Researcher: The target is a co-chaperone protein HscB homolog from Sinobacterium: MGVLGLEKSFFELFDFDAEYAVDYVELDRRYRLLQQEFHPDRFAAEGDREQRVALQMSAFINEAYDTLKSPLKRAQYLLKLAGKDASGENTTNHDGEFLMQQIMLREQLEEVSEAPDAEVAIEELRESVEQNYEQMIEGFSTAYSKGDYTRATLLVARMQFLFKLLIEVERVEERLLDY

The starting design is a 67-residue minibinder: SLYAGMSPEGRAALRRFERIVGVLAEMLEDFRGVVDDPEPVESFARDVAEVREAHYEELLAELRRAQ

Predicted starting complex, target first:
Amino acid sequence: MGVLGLEKSFFELFDFDAEYAVDYVELDRRYRLLQQEFHPDRFAAEGDREQRVALQMSAFINEAYDTLKSPLKRAQYLLKLAGKDASGENTTNHDGEFLMQQIMLREQLEEVSEAPDAEVAIEELRESVEQNYEQMIEGFSTAYSKGDYTRATLLVARMQFLFKLLIEVERVEERLLDY
Amino acid sequence: SLYAGMSPEGRAALRRFERIVGVLAEMLEDFRGVVDDPEPVESFARDVAEVREAHYEELLAELRRAQ
């Protein structure tokens, strides 16, 4: 038993190509199989070295799964893998519309508790933010597949900001629903 | 100062502008945390400044109407 998995990419660990699209059903299945194979309990009768390797492998499997199941973390990881080969491109971007849309969404969130039907208003807001997030995901997938890593990096930044906003929306939703 | 005699509508417009400036500052900080290259950061900062300026002009227009 060696530490062979610790040198693999997260995609290689699960026998996937390094692509943004991931089959979540297959990811879950492969994760469970690896967990069963490398669970520390299976090495209880082994020596200290073998048990230490099993713990490292189990932690690595968990980190890889958590990264690949998250659209944001998976995108960040793919850019990290590409960063060694990527070079910057000089492109002009225009983020004004995105910035104005984000201002509008945050104002809606601040006003939602005062709406005539706050529960409907927060649900509609959550759907709007989710739609924005999905659009950035699609944009990332396209940019990454074309090797446009400058645009892909911009889209990850947008995804990160929208993900933070979704967390805020969920917190307000929990308060309004009192559950 | 302009604060003296400001209507409730003018004070609300000022508070909205202050919130917008805070959101824009947070977004610029988050962008800098993800993007290392100075040119994309400078481009994003210019877009932030343009949006801030547009809302400042809206604030001034609202304050003139409230006075």
């Amino acid at each position: 038993m060696g530490v062979l998995g610790l040198e693999k990419s997260f995609f290689e660990l699960f026998d996937f190509d390094a692509e943004y699209a991931v089959d979540y059903v297959e990811l879950d299945r492969r994760y469970r199989l690896l967990q069963q194979e490398f669970h520390p309990d299976r090495f209880a009768a082994e020596g200290d070295r073998e048990q230490r390797v099993a713990l490292q492998m189990s932690a690595f499997i968990n980190e890889a799964y958590d990264t690949l199941k998250s659209p944001l973390k998976r995108a960040q990881y793919l850019l990290k893998l590409a960063g060694k080969d990527a070079s910057g491109e000089n492109t002009t971007n225009h983020d004004g519309e995105f910035l104005m849309q984000q201002i509008m969404l945050r104002e809606q969130l601040e006003e939602v508790s005062e709406a005539p039907d706050a529960e409907v208003a927060i649900e509609e807001l959550r759907e709007s933010v989710e739609q924005n997030y999905e659009q950035m995901i699609e944009g990332f997938s396209t940019a990454y597949s074309k090797g446009d890593y400058t645009r892909a990096t911009l889209l990850v930044a947008r995804m990160q900001f929208l993900f933070k906003l979704l967390i805020e929306v969920e917190r307000v939703e929990e308060r309004l629903l009192d559950y | 100062s302009l604060y003296a005699g400001m209507s409730p509508e003018g004070r609300a417009a000022l508070r909205r502008f202050e919130r917008i400036v805070g959101v824009l500052a947070e977004m610029l900080e988050d962008f800098r945390g993800v993007v290392d290259d100075p040119e994309p950061v400078e481009s994003f900062a210019r877009d932030v400044a343009e949006v801030r300026e547009a809302h400042y002009e809206e604030l001034l227009a609202e304050l003139r109407r409230a006075q």

How does it sit?

Modeller: All structures and outcomes here are computed predictions, with no experimental confirmation. Two binder helices cover a hydrophobic patch around the target's Leu99, Ile103 and Phe161. Along its edge, binder Arg16, Arg19, Glu26 and Asp30 form salt bridges with target Glu107, Glu110, Arg106 and Lys164, respectively. On the second helix, binder Asp47 hydrogen-bonds to the backbone of target Asp95, bringing two negative charges close.

Researcher: What does the first trial, I20N, do?

Modeller: Predicted affinity falls, so the starting design remains the parent sequence. Asparagine still touches target Ile103, but a polar amide probably suits that hydrophobic neighbour less than isoleucine does. Binder Arg16 also loses its salt bridge to target Glu107.

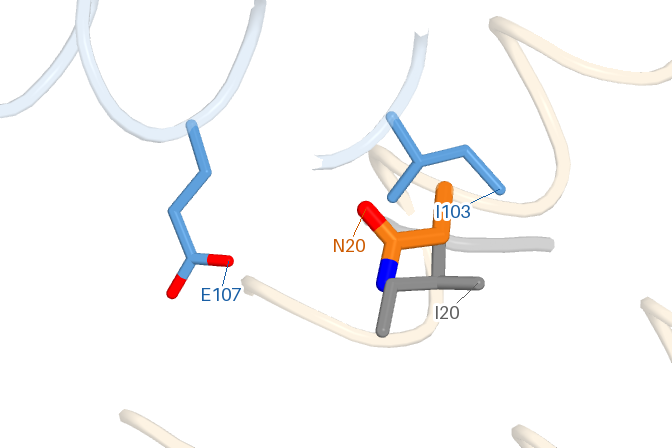
I20N, with the old side chain gray, the new one orange, and target Ile103 and Glu107 blue. The close-ups each come from a single predicted structure, whose polar contacts are dashed; the text goes by what most predictions agree on, which may be fewer bonds.

Researcher: What about E39Q with V48W?

Modeller: The pair underperforms badly in silico, with no reliable placement on the target. In the second helix, Glu39 only grazes target Asn90, while Val48 rests on target Leu99. Tryptophan may be too bulky there, though the two effects cannot be separated.

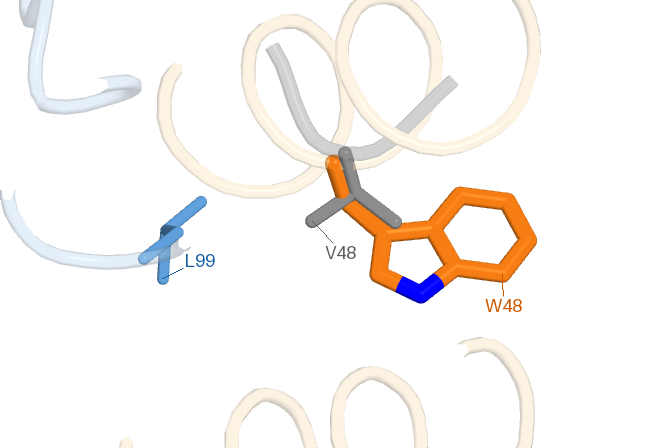
V48W beside target Leu99.

Researcher: And D47R?

Modeller: Predicted affinity falls sharply, and the binding mode becomes uncertain. A positive charge might seem a natural partner for target Asp95, but the long arginine may not fit where aspartate tucks against that residue's backbone.

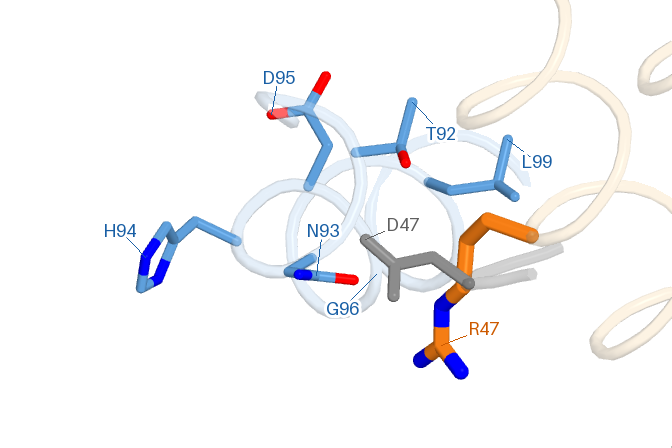
D47R near target Asn93, Asp95 and Leu99.

Researcher: How do R16Y, L24V and M27F fare together?

Modeller: They underperform by a wide margin in silico, leaving no trustworthy pose. In the parent sequence, Arg16 pairs with target Glu107, Leu24 covers target Leu99 and Ile103, and Met27 lies among target Phe98, Leu99, Gln102 and Phe161. Losing the charge or reshaping the first helix's packing could each be responsible.

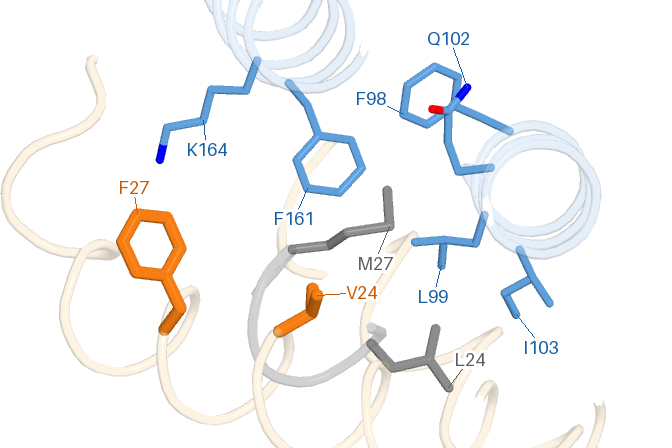
M27F and L24V laid onto the earlier pose, with target Leu99, Ile103 and Phe161.

Researcher: What happens with V23I, V34M and E39N?

Modeller: Predicted affinity rises, and all three enter the parent sequence. On the first helix, Ile23 keeps valine's contact with target Arg106 and adds Ile103. Binder Met34 lies against target Gln160 and Phe161, where valine only skims the surface, and binder Asn39 has no lasting contact. Longer hydrophobic side chains plausibly fill space better, but no swap is isolated.

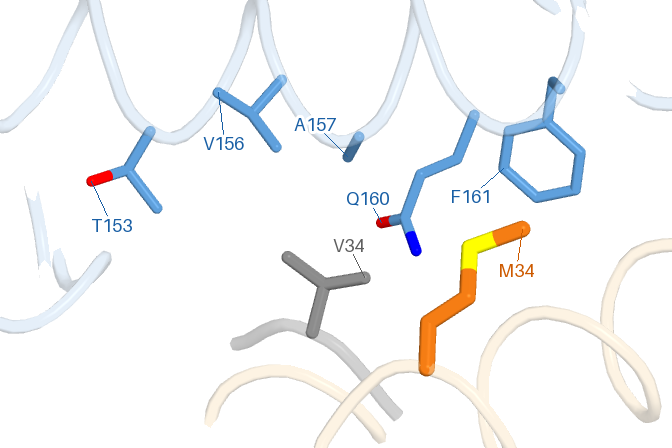
V34M with target Ala157, Gln160 and Phe161.

Researcher: And M34S with D47Y?

Modeller: Predicted affinity falls steeply, and no dependable pose emerges. Serine may be too short to reach target Gln160 and Phe161 as methionine does, while tyrosine may crowd target Asp95.

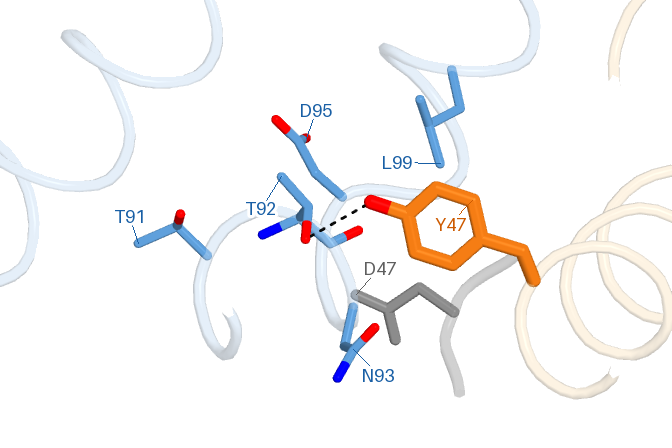
D47Y near target Thr92, Asp95 and Leu99.

Researcher: What do R16L and D47E give?

Modeller: This variant greatly underperforms in silico and cannot be placed with confidence. Leucine cannot keep arginine's salt bridge to target Glu107, and glutamate lengthens the side chain beside target Asp95 while keeping the like charge. Either could matter.

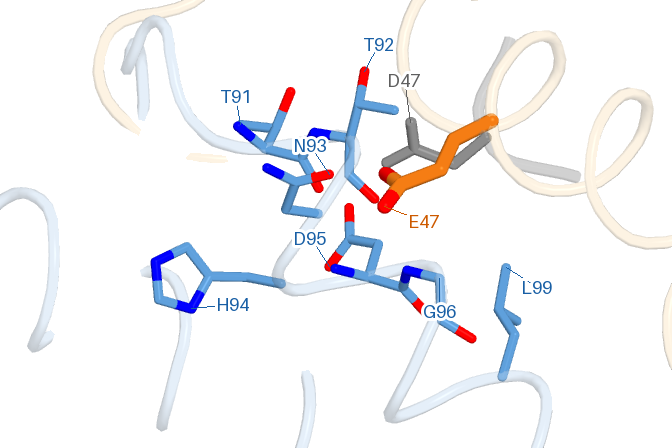
D47E laid onto the earlier pose, near target Thr92, Asp95 and Leu99.

Researcher: How about E18Q, M34V and D47S?

Modeller: Predicted affinity falls. Binder position 18 has no stable contact before or after. Valine at 34 touches target Ala157 and Gln160 but gives up Phe161, and serine at 47 only brushes the region around target Asp95.

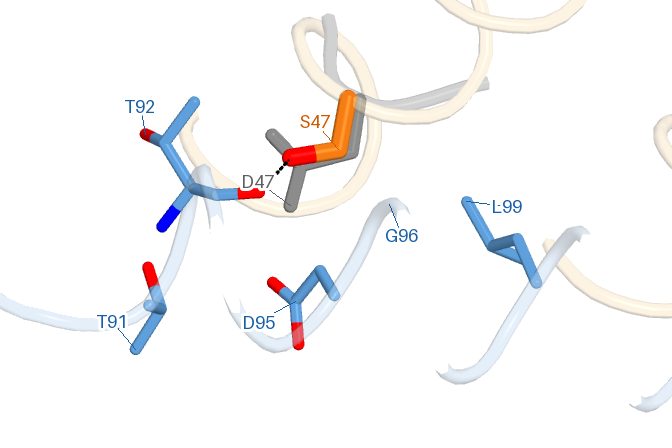
D47S with target Thr92, Asp95, Gly96 and Leu99.

Researcher: And D47S alone?

Modeller: Predicted affinity is about unchanged, and the parent sequence keeps Asp47. Serine gives up close contact with target Asp95 but also removes the like charge, perhaps an even trade. This points to E18Q or M34V in the previous trial, more plausibly M34V, since that position touches the target.

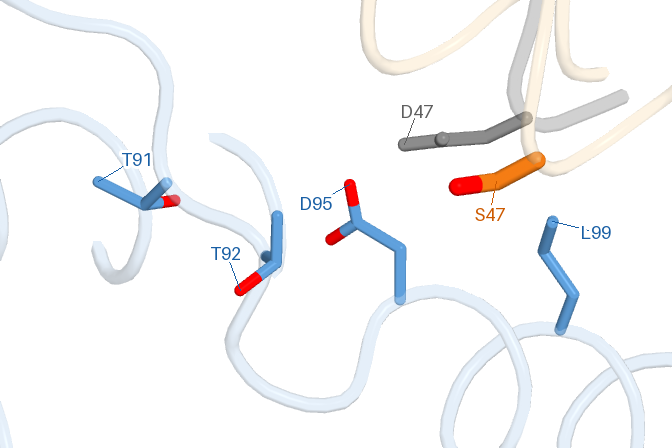
D47S beside target Asp95 and Leu99.

Researcher: What comes of R19K with M34Y?

Modeller: The pair outperforms the parent sequence in silico and is carried forward. Binder Lys19 lies against target Glu110 and pairs with it, whereas arginine bridges both Glu107 and Glu110. Binder Tyr34 keeps target Gln160 and Phe161 and adds Ala157. A broad aromatic ring may suit that surface, though either swap could supply the gain.

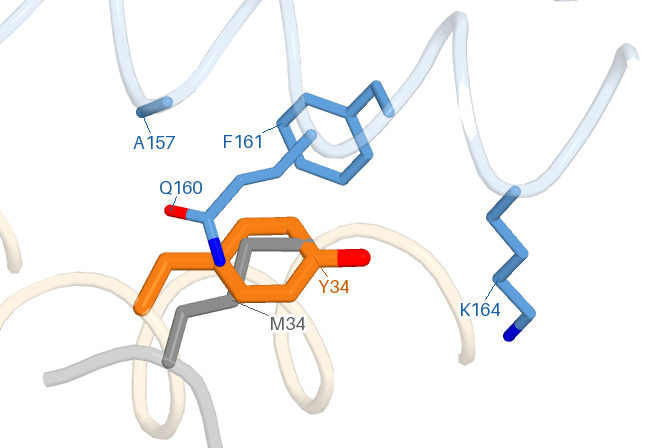
M34Y with target Ala157, Gln160 and Phe161.

Researcher: And L24I with D30E?

Modeller: Predicted affinity falls a long way, with no convincing pose. Binder Leu24 rests on target Ile103, and binder Asp30 touches target Phe161 while pairing with Lys164. Both swaps preserve chemical character, so branching or length seems to matter at one or both sites.

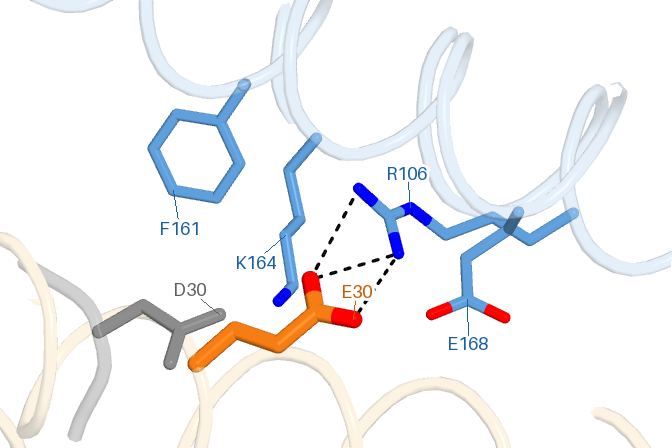
D30E among target Arg106, Phe161, Lys164 and Glu168.

Researcher: What does P40R do?

Modeller: Predicted affinity rises, and Arg40 joins the parent sequence. Proline, early in the second helix, makes no steady contact, whereas arginine reaches target Thr153 and hydrogen-bonds to its backbone, probably adding an anchor. Binder Met27, Asp30 and His55 also gain packing against target Arg106, Lys164 and Met100, respectively, while binder Tyr34 loses target Ala157.

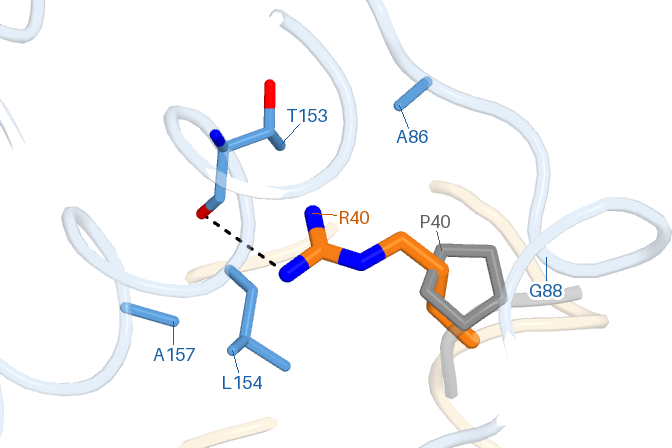
P40R near target Gly88, Thr153 and Leu154.

Researcher: And R40Q at that same position?

Modeller: Predicted affinity holds about level, so Arg40 stays. Glutamine trades target Thr153 for hydrogen bonds with target Asn93 and the backbone of Thr150, with mixed gains and losses elsewhere. Hydrogen bonding may therefore matter more here than positive charge.

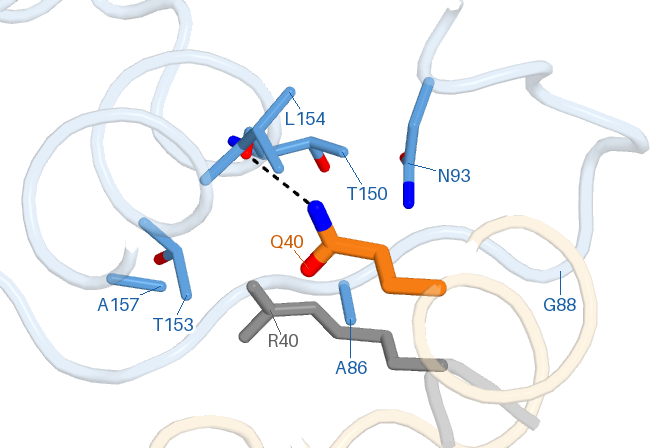
R40Q with target Asn93, Thr150 and Thr153.

Researcher: How do L24W, Y34K and V51Y fare?

Modeller: They underperform severely in silico, and the pose is unresolved. Large rings replace binder Leu24, on target Ile103, and binder Val51, on target Leu99 and Met100. Lysine replaces the ring against target Gln160 and Phe161. Crowding and lost aromatic packing are both plausible causes.

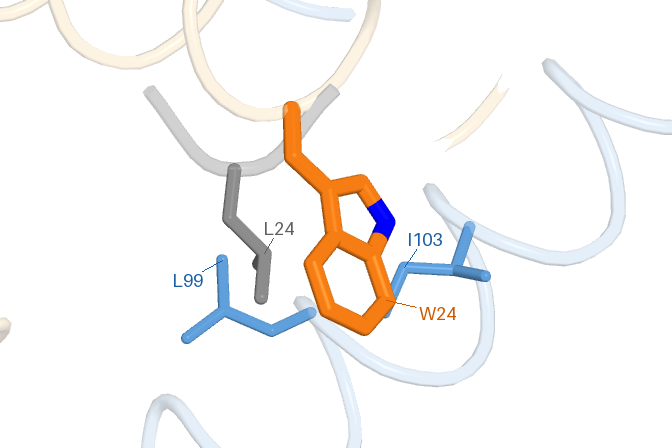
L24W laid onto the earlier pose, with target Leu99 and Ile103.

Researcher: What about D30N?

Modeller: Predicted affinity falls sharply. Asparagine touches target Phe161 and Lys164 but cannot form aspartate's salt bridge to that lysine. Binder Glu26 loses its bridge to it too, and binder Met27 and Tyr34 lose target Arg106 and Phe161, respectively. Since size hardly changes, the negative charge is probably what counts.

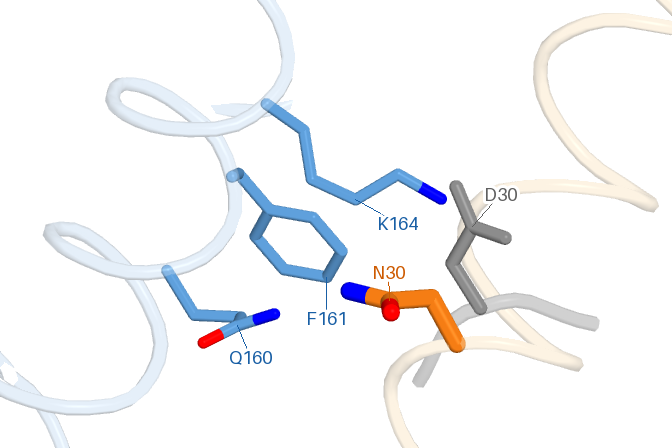
D30N beside target Gln160, Phe161 and Lys164.

Researcher: And R16L with F44W?

Modeller: The pair underperforms heavily in silico, without a credible pose. Leucine removes the charge that pairs with target Glu107, and tryptophan may overfill the space binder Phe44 occupies among target Asp95, Leu99 and Phe161. Both trials containing R16L fare poorly, but neither isolates it.

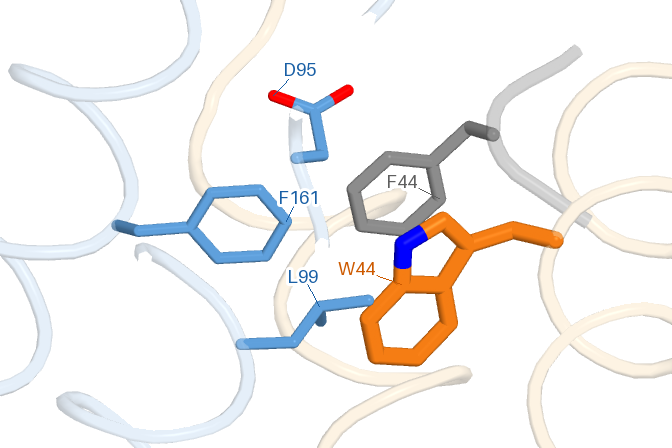
F44W laid onto the earlier pose, with target Asp95, Leu99 and Phe161.

Researcher: What does S43H do?

Modeller: Predicted affinity is essentially unchanged, and the parent sequence keeps Ser43. Neither side chain makes lasting contact with the target from this spot on the second helix, which probably explains it.

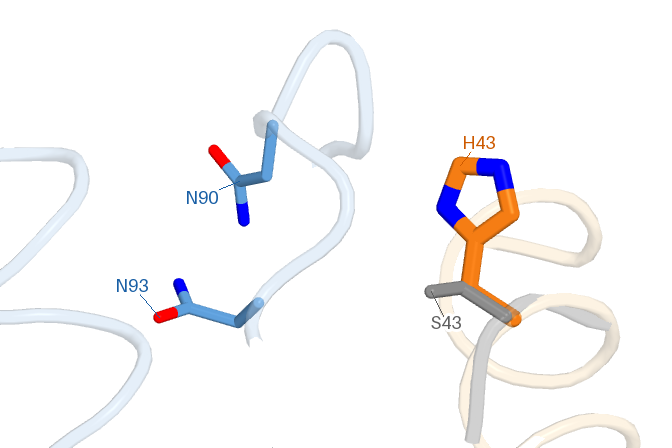
S43H near target Asn90 and Asn93.

Researcher: Which design is best overall?

Modeller: The one carrying R19K, V23I, V34Y, E39N and P40R, which far outperforms the start in silico and has a confidently predicted interface. Its sequence is: SLYAGMSPEGRAALRRFEKIVGILAEMLEDFRGYVDDPNRVESFARDVAEVREAHYEELLAELRRAQ

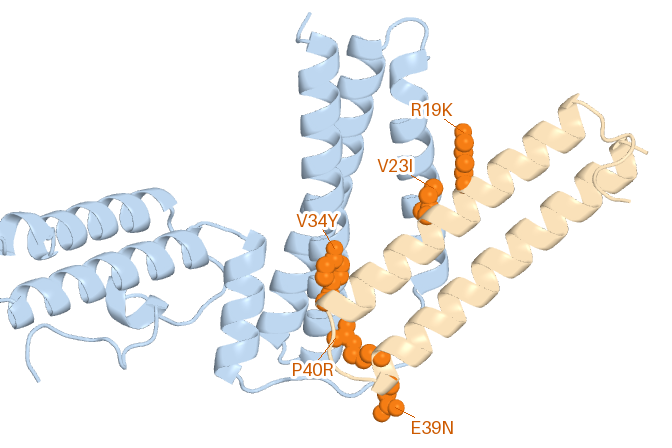
The final complex, with the target pale blue, the binder pale orange, and side chains that differ from the start as orange spheres.

Researcher: What does this target want from a binder?

Modeller: The predictions favor a closely fitted hydrophobic core. Binder Ile20, Ile23 and Leu24 cover target Ile103. Binder Met27, Phe44, Val48 and Val51 gather around target Leu99, and binder Phe31 and Tyr34 extend the packing over target Phe161. Position 34 appears to suit methionine or tyrosine, although it never changes alone.

Around that core, they favor aspartate at binder position 30, facing target Lys164, and a long hydrogen-bonding side chain such as arginine or glutamine at binder position 40. Binder Arg16 seems worth keeping opposite target Glu107, on less direct evidence. Binder position 47 does best with something small, aspartate or serine.

On the binder, the predictions argue against asparagine at 20 or 30 and arginine at 47. Larger aromatic residues at 24, 27, 44, 48 and 51 also look risky, though each appears only alongside other swaps.